Student: The target is UPF0305 protein CVV30_06245, from Methanomicrobiales.

Target sequence: MIQDAARRLRSARTRGELGIILVHEVHKYSLFDLQIIGGRLYNDIEKLPSPYREAIRPYFHKQLFGKHHELLSFHRRGAFERMDTPLADPETFQKFCDMLPEGCFDLNEASERNPYFRNPKNRLFYYLIAAFSMFVLGEPGHPVGMPFPGGFKVEQRGRDYYCLIRDKEKEVFSSICNFCPAKQTEES

Starting minibinder: MKEEIEKVLIYMSYNLFAVYVPSGQAELFDFFHEIVKSQDEDYKVLLKIIEEVIEKKKKENGGKPLSPLDLVDVAIEAIKLLAKYAKKKKEKQ

Tutor: All structures and binding effects here are computed predictions, not experimental findings.

Student: The first trial puts arginine in place of the binder's Gln25, a loop residue that hydrogen-bonds to target Asp106 and Ser174. How does its affinity compare with that of the starting design, our baseline?

Tutor: It is predicted to outperform the baseline, and takes over that role. Arg25 lies against target Glu109 and hydrogen-bonds to Tyr127. A long, positive side chain probably suits this acidic target loop.

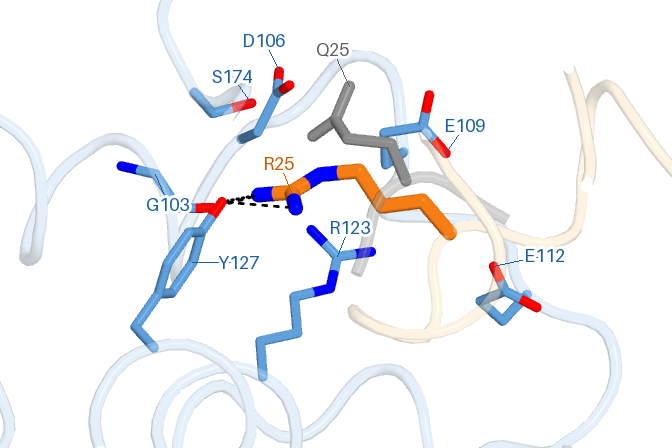
Arginine (orange) in place of binder Gln25 (gray), with target residues in blue, including Asp106, Glu109, Tyr127 and Ser174. Throughout, dashed lines are the polar contacts of just the one model drawn; a bond that most other predictions lack is treated as absent in the text.

Student: Binder Tyr14 touches target Tyr52, Ile56 and Pro147 through Pro149, binder Gly24 grazes target Phe117 and Arg123, and binder Val72 meets target Leu164. Could leucine, tyrosine and isoleucine in their respective places cost some grip?

Tutor: Yes, the predicted grip loosens, so the baseline stays. Leu14 loses the hydrogen bond to target Pro147's backbone, Tyr24 finds no lasting partner, and Ile72 still meets target Leu164. The binder's loop may prefer glycine's flexibility, but no swap is isolated.

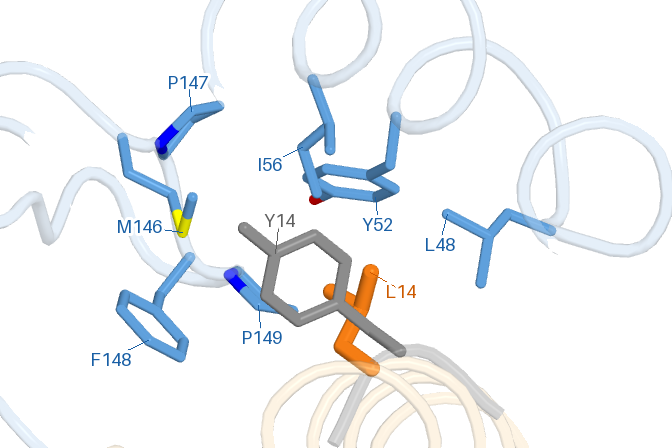
Leucine in place of binder Tyr14, near target Tyr52, Pro147 and Pro149.

Student: Evaluate methionine in place of Phe29, alanine in place of Leu69 and glutamate in place of Ile76. On the target, the first position touches Asp44, Lys47 and Leu48, the second Phe152 and Glu187, and the third Lys168.

Tutor: This probably underperforms the baseline by a wide margin and is dropped. No reliable bound arrangement emerges, so the new contacts are unknown. Disturbing several hydrophobic contacts at once may be too much.

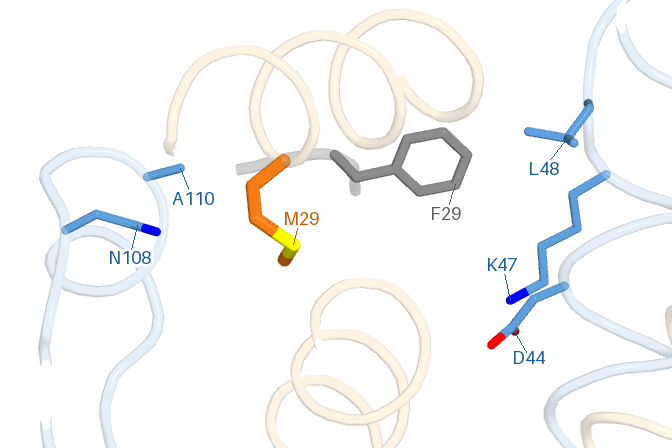
Methionine in place of binder Phe29, with target Asp44, Lys47 and Leu48.

Student: Binder Asn15 brushes target Ile165 and Glu169, binder Glu27 touches target Ser111, and binder Pro68 rests on target Gly150. With tyrosine, lysine and arginine in their respective places, is the binder stronger or weaker?

Tutor: Stronger, by prediction, and all three swaps join the baseline. Tyr15 covers target Ile165 and hydrogen-bonds to Glu169. Lys27 forms a backbone hydrogen bond with target Glu109 and a salt bridge with Glu112, while Arg68 bonds to target Gly150's backbone and leans on Phe152. Fuller packing and better charge matching may both contribute.

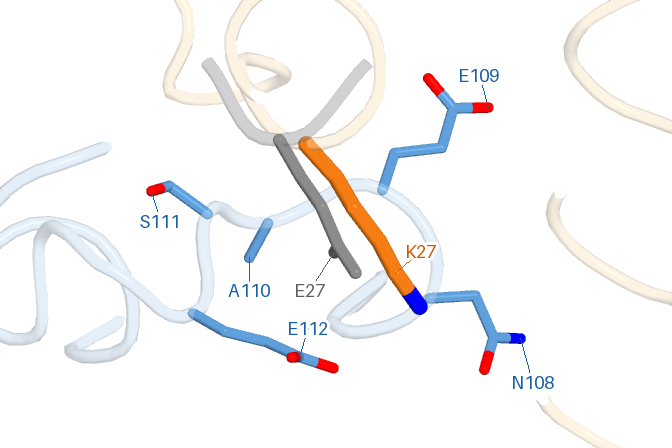
Lysine in place of binder Glu27, beside target Glu109, Ser111 and Glu112.

Student: Does affinity improve with leucine in place of Phe29, lysine in place of Arg68 and glutamate in place of Lys90? Phe29 lies on target Asp44, Lys47 and Leu48, Arg68 holds target Gly150 and Phe152, and Lys90 pairs with target Glu112.

Tutor: No, predicted affinity is poorer, and the baseline stands. Leu29 has no stable contact, Lys68 only touches target Gly150, and Glu90 sits near the equally negative target Glu112. Lost packing, repulsion or both could be responsible.

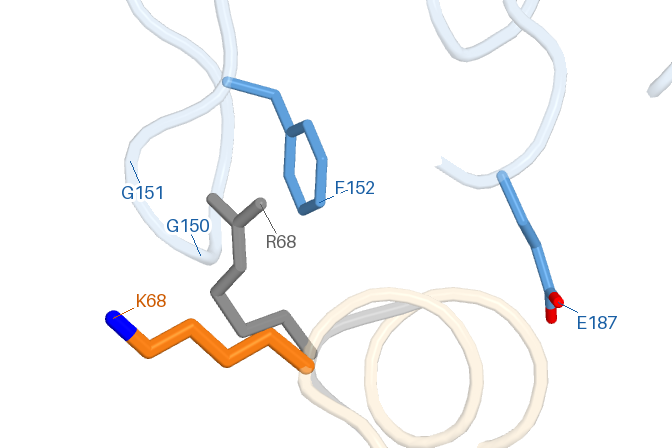
Lysine in place of binder Arg68, near target Gly150 and Phe152.

Student: How do glutamate in place of Tyr14 and threonine in place of Asp73 together compare with the baseline? Tyr14 sits among target Tyr52, Ile56 and Pro147 through Pro149, and Asp73 forms a salt bridge with target Lys168.

Tutor: Their predicted affinity closely matches the baseline, and neither is kept. Glu14 still touches target Tyr52 and Pro149, but the backbone hydrogen bond at position 14 and the salt bridge at 73 are gone. Apparently neither is essential, though new packing by binder Tyr15 and Ala18 may compensate.

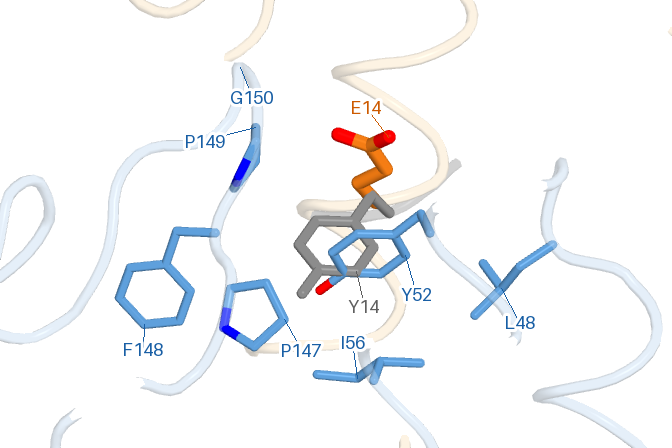
Glutamate in place of binder Tyr14, among target Tyr52, Phe148 and Pro149.

Student: Could glutamine in place of Ala26 and arginine in place of Phe29 cost some grip? Ala26 bonds backbone to backbone with target Glu109, and Phe29 covers target Asp44, Lys47 and Leu48.

Tutor: Yes, the modelled grip loosens greatly, and both are discarded. Gln26 trades its backbone bond for contact with target Phe117, and Arg29 forms a salt bridge with target Asp44. That charge pair may be a poor substitute for aromatic packing, though either swap could be at fault.

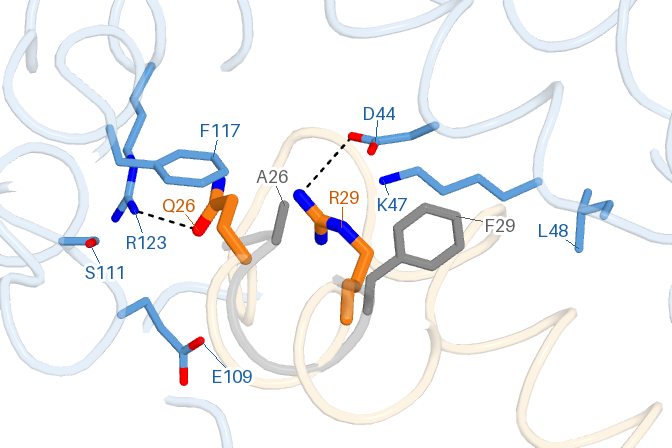
Glutamine and arginine in place of binder Ala26 and Phe29, with target Asp44, Lys47, Glu109 and Phe117.

Student: Evaluate histidine in place of the binder's Tyr11, which rests on target Pro149 and Gly150.

Tutor: It probably matches the baseline, which keeps tyrosine. His11 retains target Pro149, while binder Tyr15 shifts from target Ile165 and Glu169 to Phe148. A smaller ring seems adequate at position 11.

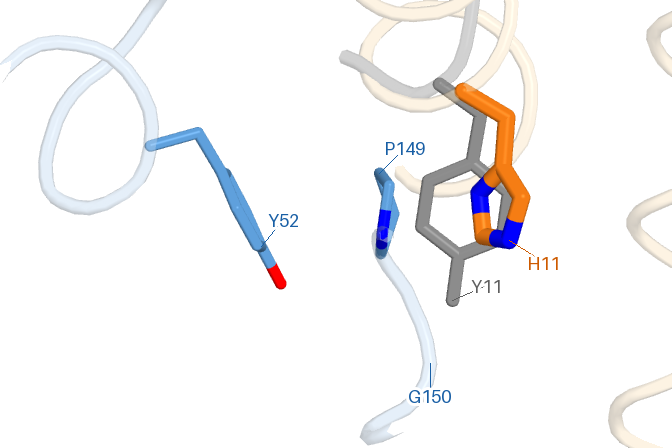
Histidine in place of binder Tyr11, near target Pro149 and Gly150.

Student: Phe17, on the binder's first helix, nestles among target Asp44, Ile45, Leu48, Ile56 and Phe60. With aspartate in its place, would you call the binder stronger or weaker?

Tutor: Far weaker, in the prediction, so Phe17 stays. Asp17 retains only target Leu48, and binder Ile10 loses target Pro49 and Tyr52. A short, charged side chain probably leaves this largely hydrophobic pocket unfilled and is costly to strip of water.

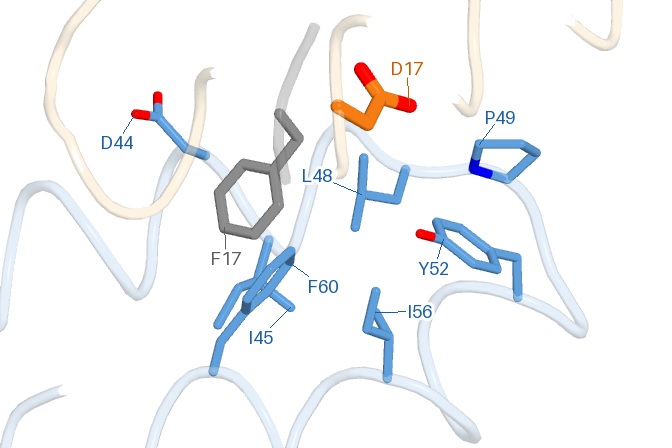
Aspartate in place of binder Phe17, among target Ile45, Leu48, Ile56 and Phe60.

Student: Does affinity improve with asparagine in place of Phe17, phenylalanine in place of Ser23 and lysine in place of Arg25? Phe17 fills that pocket, Ser23 contacts target Arg123, Tyr126 and Tyr127, and Arg25 lies against target Glu109.

Tutor: No, computed affinity is poorer, and none is kept. Asn17 bonds to target Asp44's backbone but loses Ile45 and Ile56. Phe23 touches target Tyr126 and Ile176, and Lys25 gains a salt bridge with target Asp106. An underfilled pocket would fit the aspartate result, though the other swaps cloud the comparison.

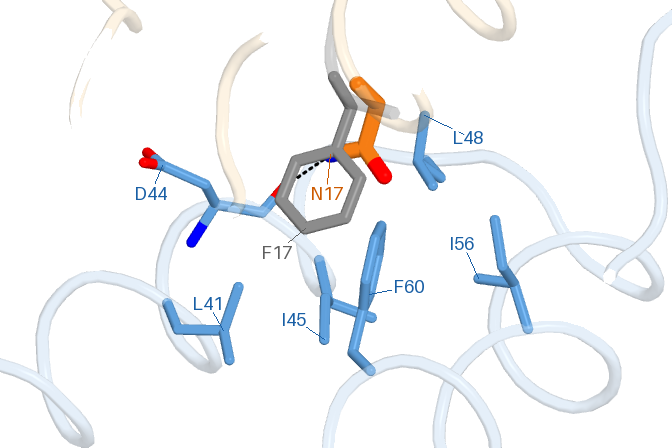
Asparagine in place of binder Phe17, among target Asp44, Leu48 and Phe60.

Student: Binder His33 leans on target Lys47. How does glutamine in its place compare with the baseline?

Tutor: The predicted affinities match closely, and His33 stays. Gln33 touches the same lysine, suggesting that this contact needs no ring.

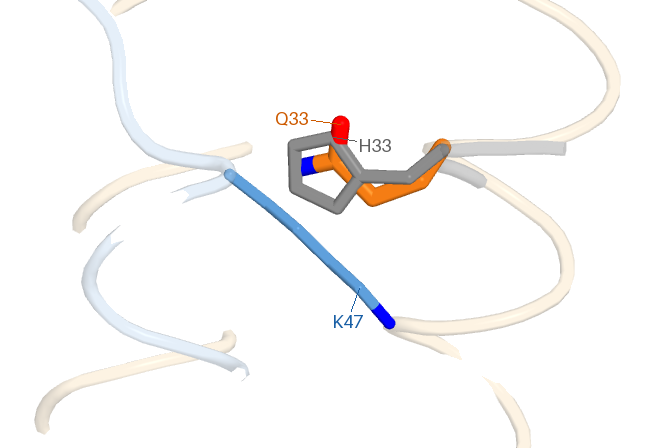
Glutamine in place of binder His33, beside target Lys47.

Student: Could asparagine in place of Tyr15, restoring the starting residue, cost some grip? The tyrosine lies on target Ile165 and Glu169 and hydrogen-bonds to the latter.

Tutor: Yes, the predicted grip loosens sharply, so Tyr15 remains. Asn15 only skims target Pro149 and Ile165, and binder Pro22, Ser23 and Phe29 also lose contacts. This lone reversal shows that the tyrosine matters in its own right, probably by spanning a gap that asparagine cannot.

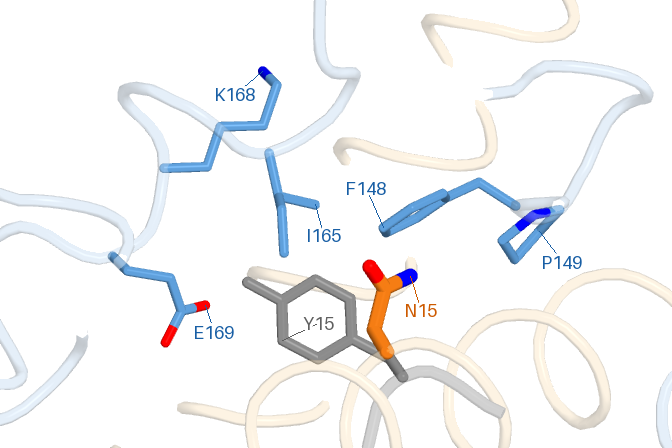
Asparagine in place of binder Tyr15, near target Pro149, Ile165 and Glu169.

Student: Evaluate serine in place of the binder's Ala26, whose backbone bonds to that of target Glu109.

Tutor: It probably matches the baseline and is not adopted. Ser26 makes the same backbone bond, so its hydroxyl seems to add little.

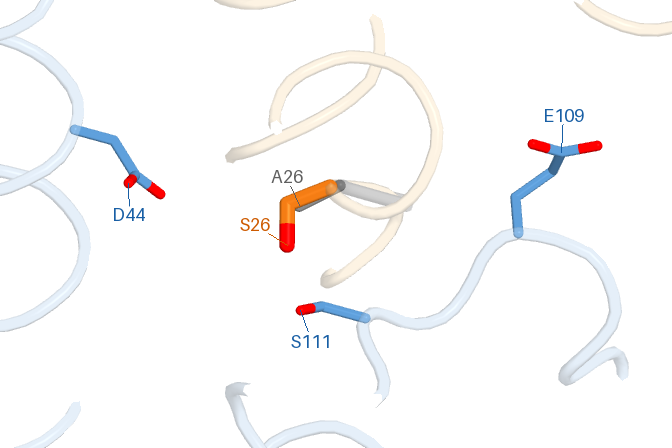
Serine in place of binder Ala26, near target Glu109 and Ser111.

Student: With methionine in place of Tyr14 and isoleucine in place of Ala18, is the binder stronger or weaker? Tyr14 contacts target Tyr52, Ile56 and Pro147 through Pro149, while Ala18 offers just a backbone hydrogen bond to target His142.

Tutor: Stronger, as modelled, and both enter the baseline. Met14 retains target Tyr52, Phe148 and Pro149. Ile18 keeps the hydrogen bond and fits against target Ile56, His142, Met146 and Phe148. It plausibly fills hydrophobic space that alanine leaves empty, but the credit belongs to the pair.

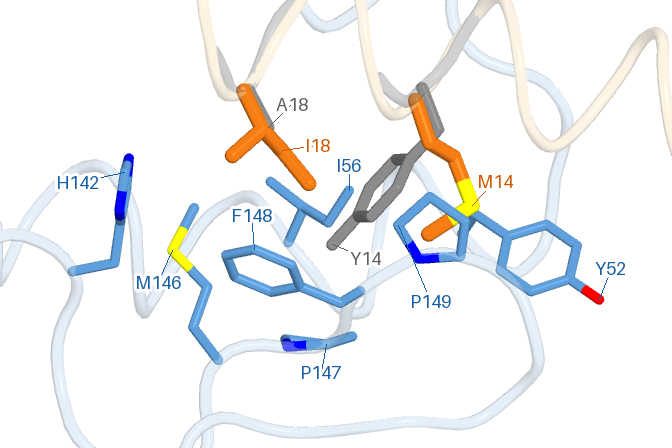
Methionine and isoleucine in place of binder Tyr14 and Ala18, among target Tyr52, His142, Met146 and Phe148.

Student: Do leucine in place of Arg25 and phenylalanine in place of Leu69 give better affinity? Arg25 now hydrogen-bonds to target Gly103, Tyr127 and Ser174 and sits near Glu109 and Arg123. Binder Leu69 touches target Phe152 and Glu187.

Tutor: No, expected affinity is about equal, so the baseline holds. Leu25 rests against target Glu109 and Arg123, and Phe69 adds target Leu164. Extra packing and less repulsion from target Arg123 may offset the lost hydrogen bonds.

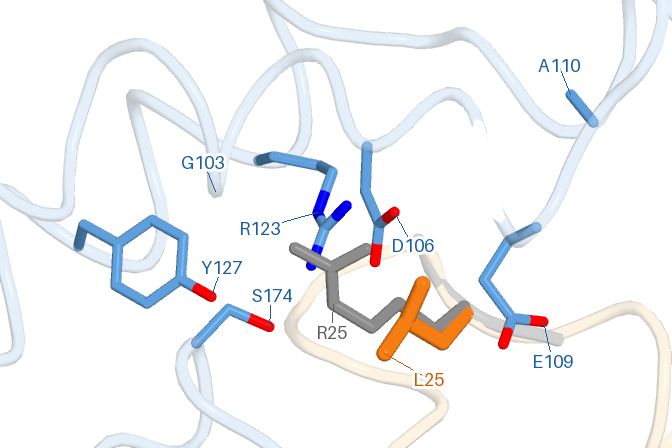
Leucine in place of binder Arg25, near target Glu109, Arg123 and Tyr127.

Student: Binder Tyr11 touches target Pro149 and Gly150, binder Arg68 holds target Gly150 and Phe152, and binder Lys80 pairs with target Glu171. How does a variant with asparagine, tyrosine and isoleucine in their respective places compare?

Tutor: It falls short of the baseline in predicted affinity and is set aside. Asn11 gains a bond to target Gly150's backbone, but Tyr68 hardly reaches the target and Ile80 loses the salt bridge. Removing these positive side chains from the binder's fourth helix may outweigh the gain.

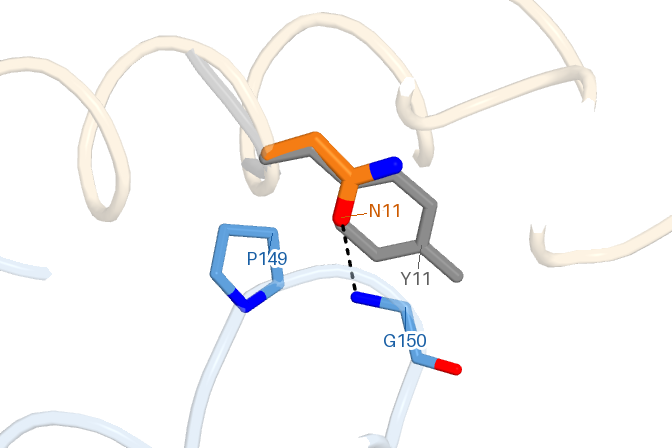
Asparagine in place of binder Tyr11, beside target Pro149 and Gly150.

Student: Could glutamine in place of Met14, serine in place of Ile18 and glutamate in place of Lys27 cost some grip? The first two positions cover the hydrophobic patch around target Phe148, and the third holds target Glu109.

Tutor: Yes, the computed grip is far looser, and the baseline stays. Gln14 loses target Phe148, Ser18 loses target Ile56 and Met146, and Glu27 scarcely meets the acidic loop. Reduced hydrophobic packing and charge repulsion are both plausible causes.

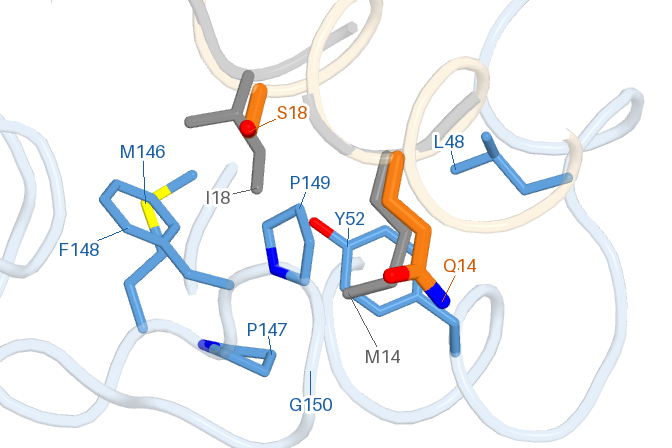
Glutamine and serine in place of binder Met14 and Ile18, among target Tyr52, Met146 and Phe148.

Student: Which design is best overall?

Tutor: The one carrying Met14, Tyr15, Ile18, Arg25, Lys27 and Arg68. It is predicted to bind far better than the start, with a confidently modelled interface.

Its sequence: MKEEIEKVLIYMSMYLFIVYVPSGRAKLFDFFHEIVKSQDEDYKVLLKIIEEVIEKKKKENGGKPLSRLDLVDVAIEAIKLLAKYAKKKKEKQ

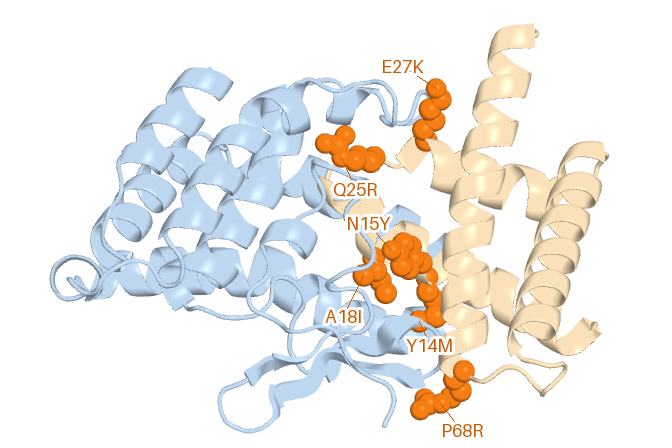
The whole final complex, with the target pale blue, the binder pale orange and side chains that differ from the start as orange spheres.

Student: What does this target want from a binder?

Tutor: The predictions favor a first helix with large hydrophobic or aromatic side chains. Single swaps give the clearest support to Phe17, in the pocket around target Leu48 and Phe60, and Tyr15, against target Ile165 and Glu169. Binder Met14 and Ile18 are favored together around target Phe148.

Near the target's acidic loop, they favor binder Arg25 over glutamine, although leucine there seems tolerable. Combined swaps suggest, less firmly, keeping binder Phe29 aromatic and Lys27, Arg68, Lys80 and Lys90 positive. Binder positions 11, 26 and 33 accept modest changes.

They disfavor small polar residues at binder positions 15 and 17, and probably at 18, as well as acidic side chains facing target Glu109 and Glu112. A new hydrogen bond or salt bridge does not reliably repay lost packing.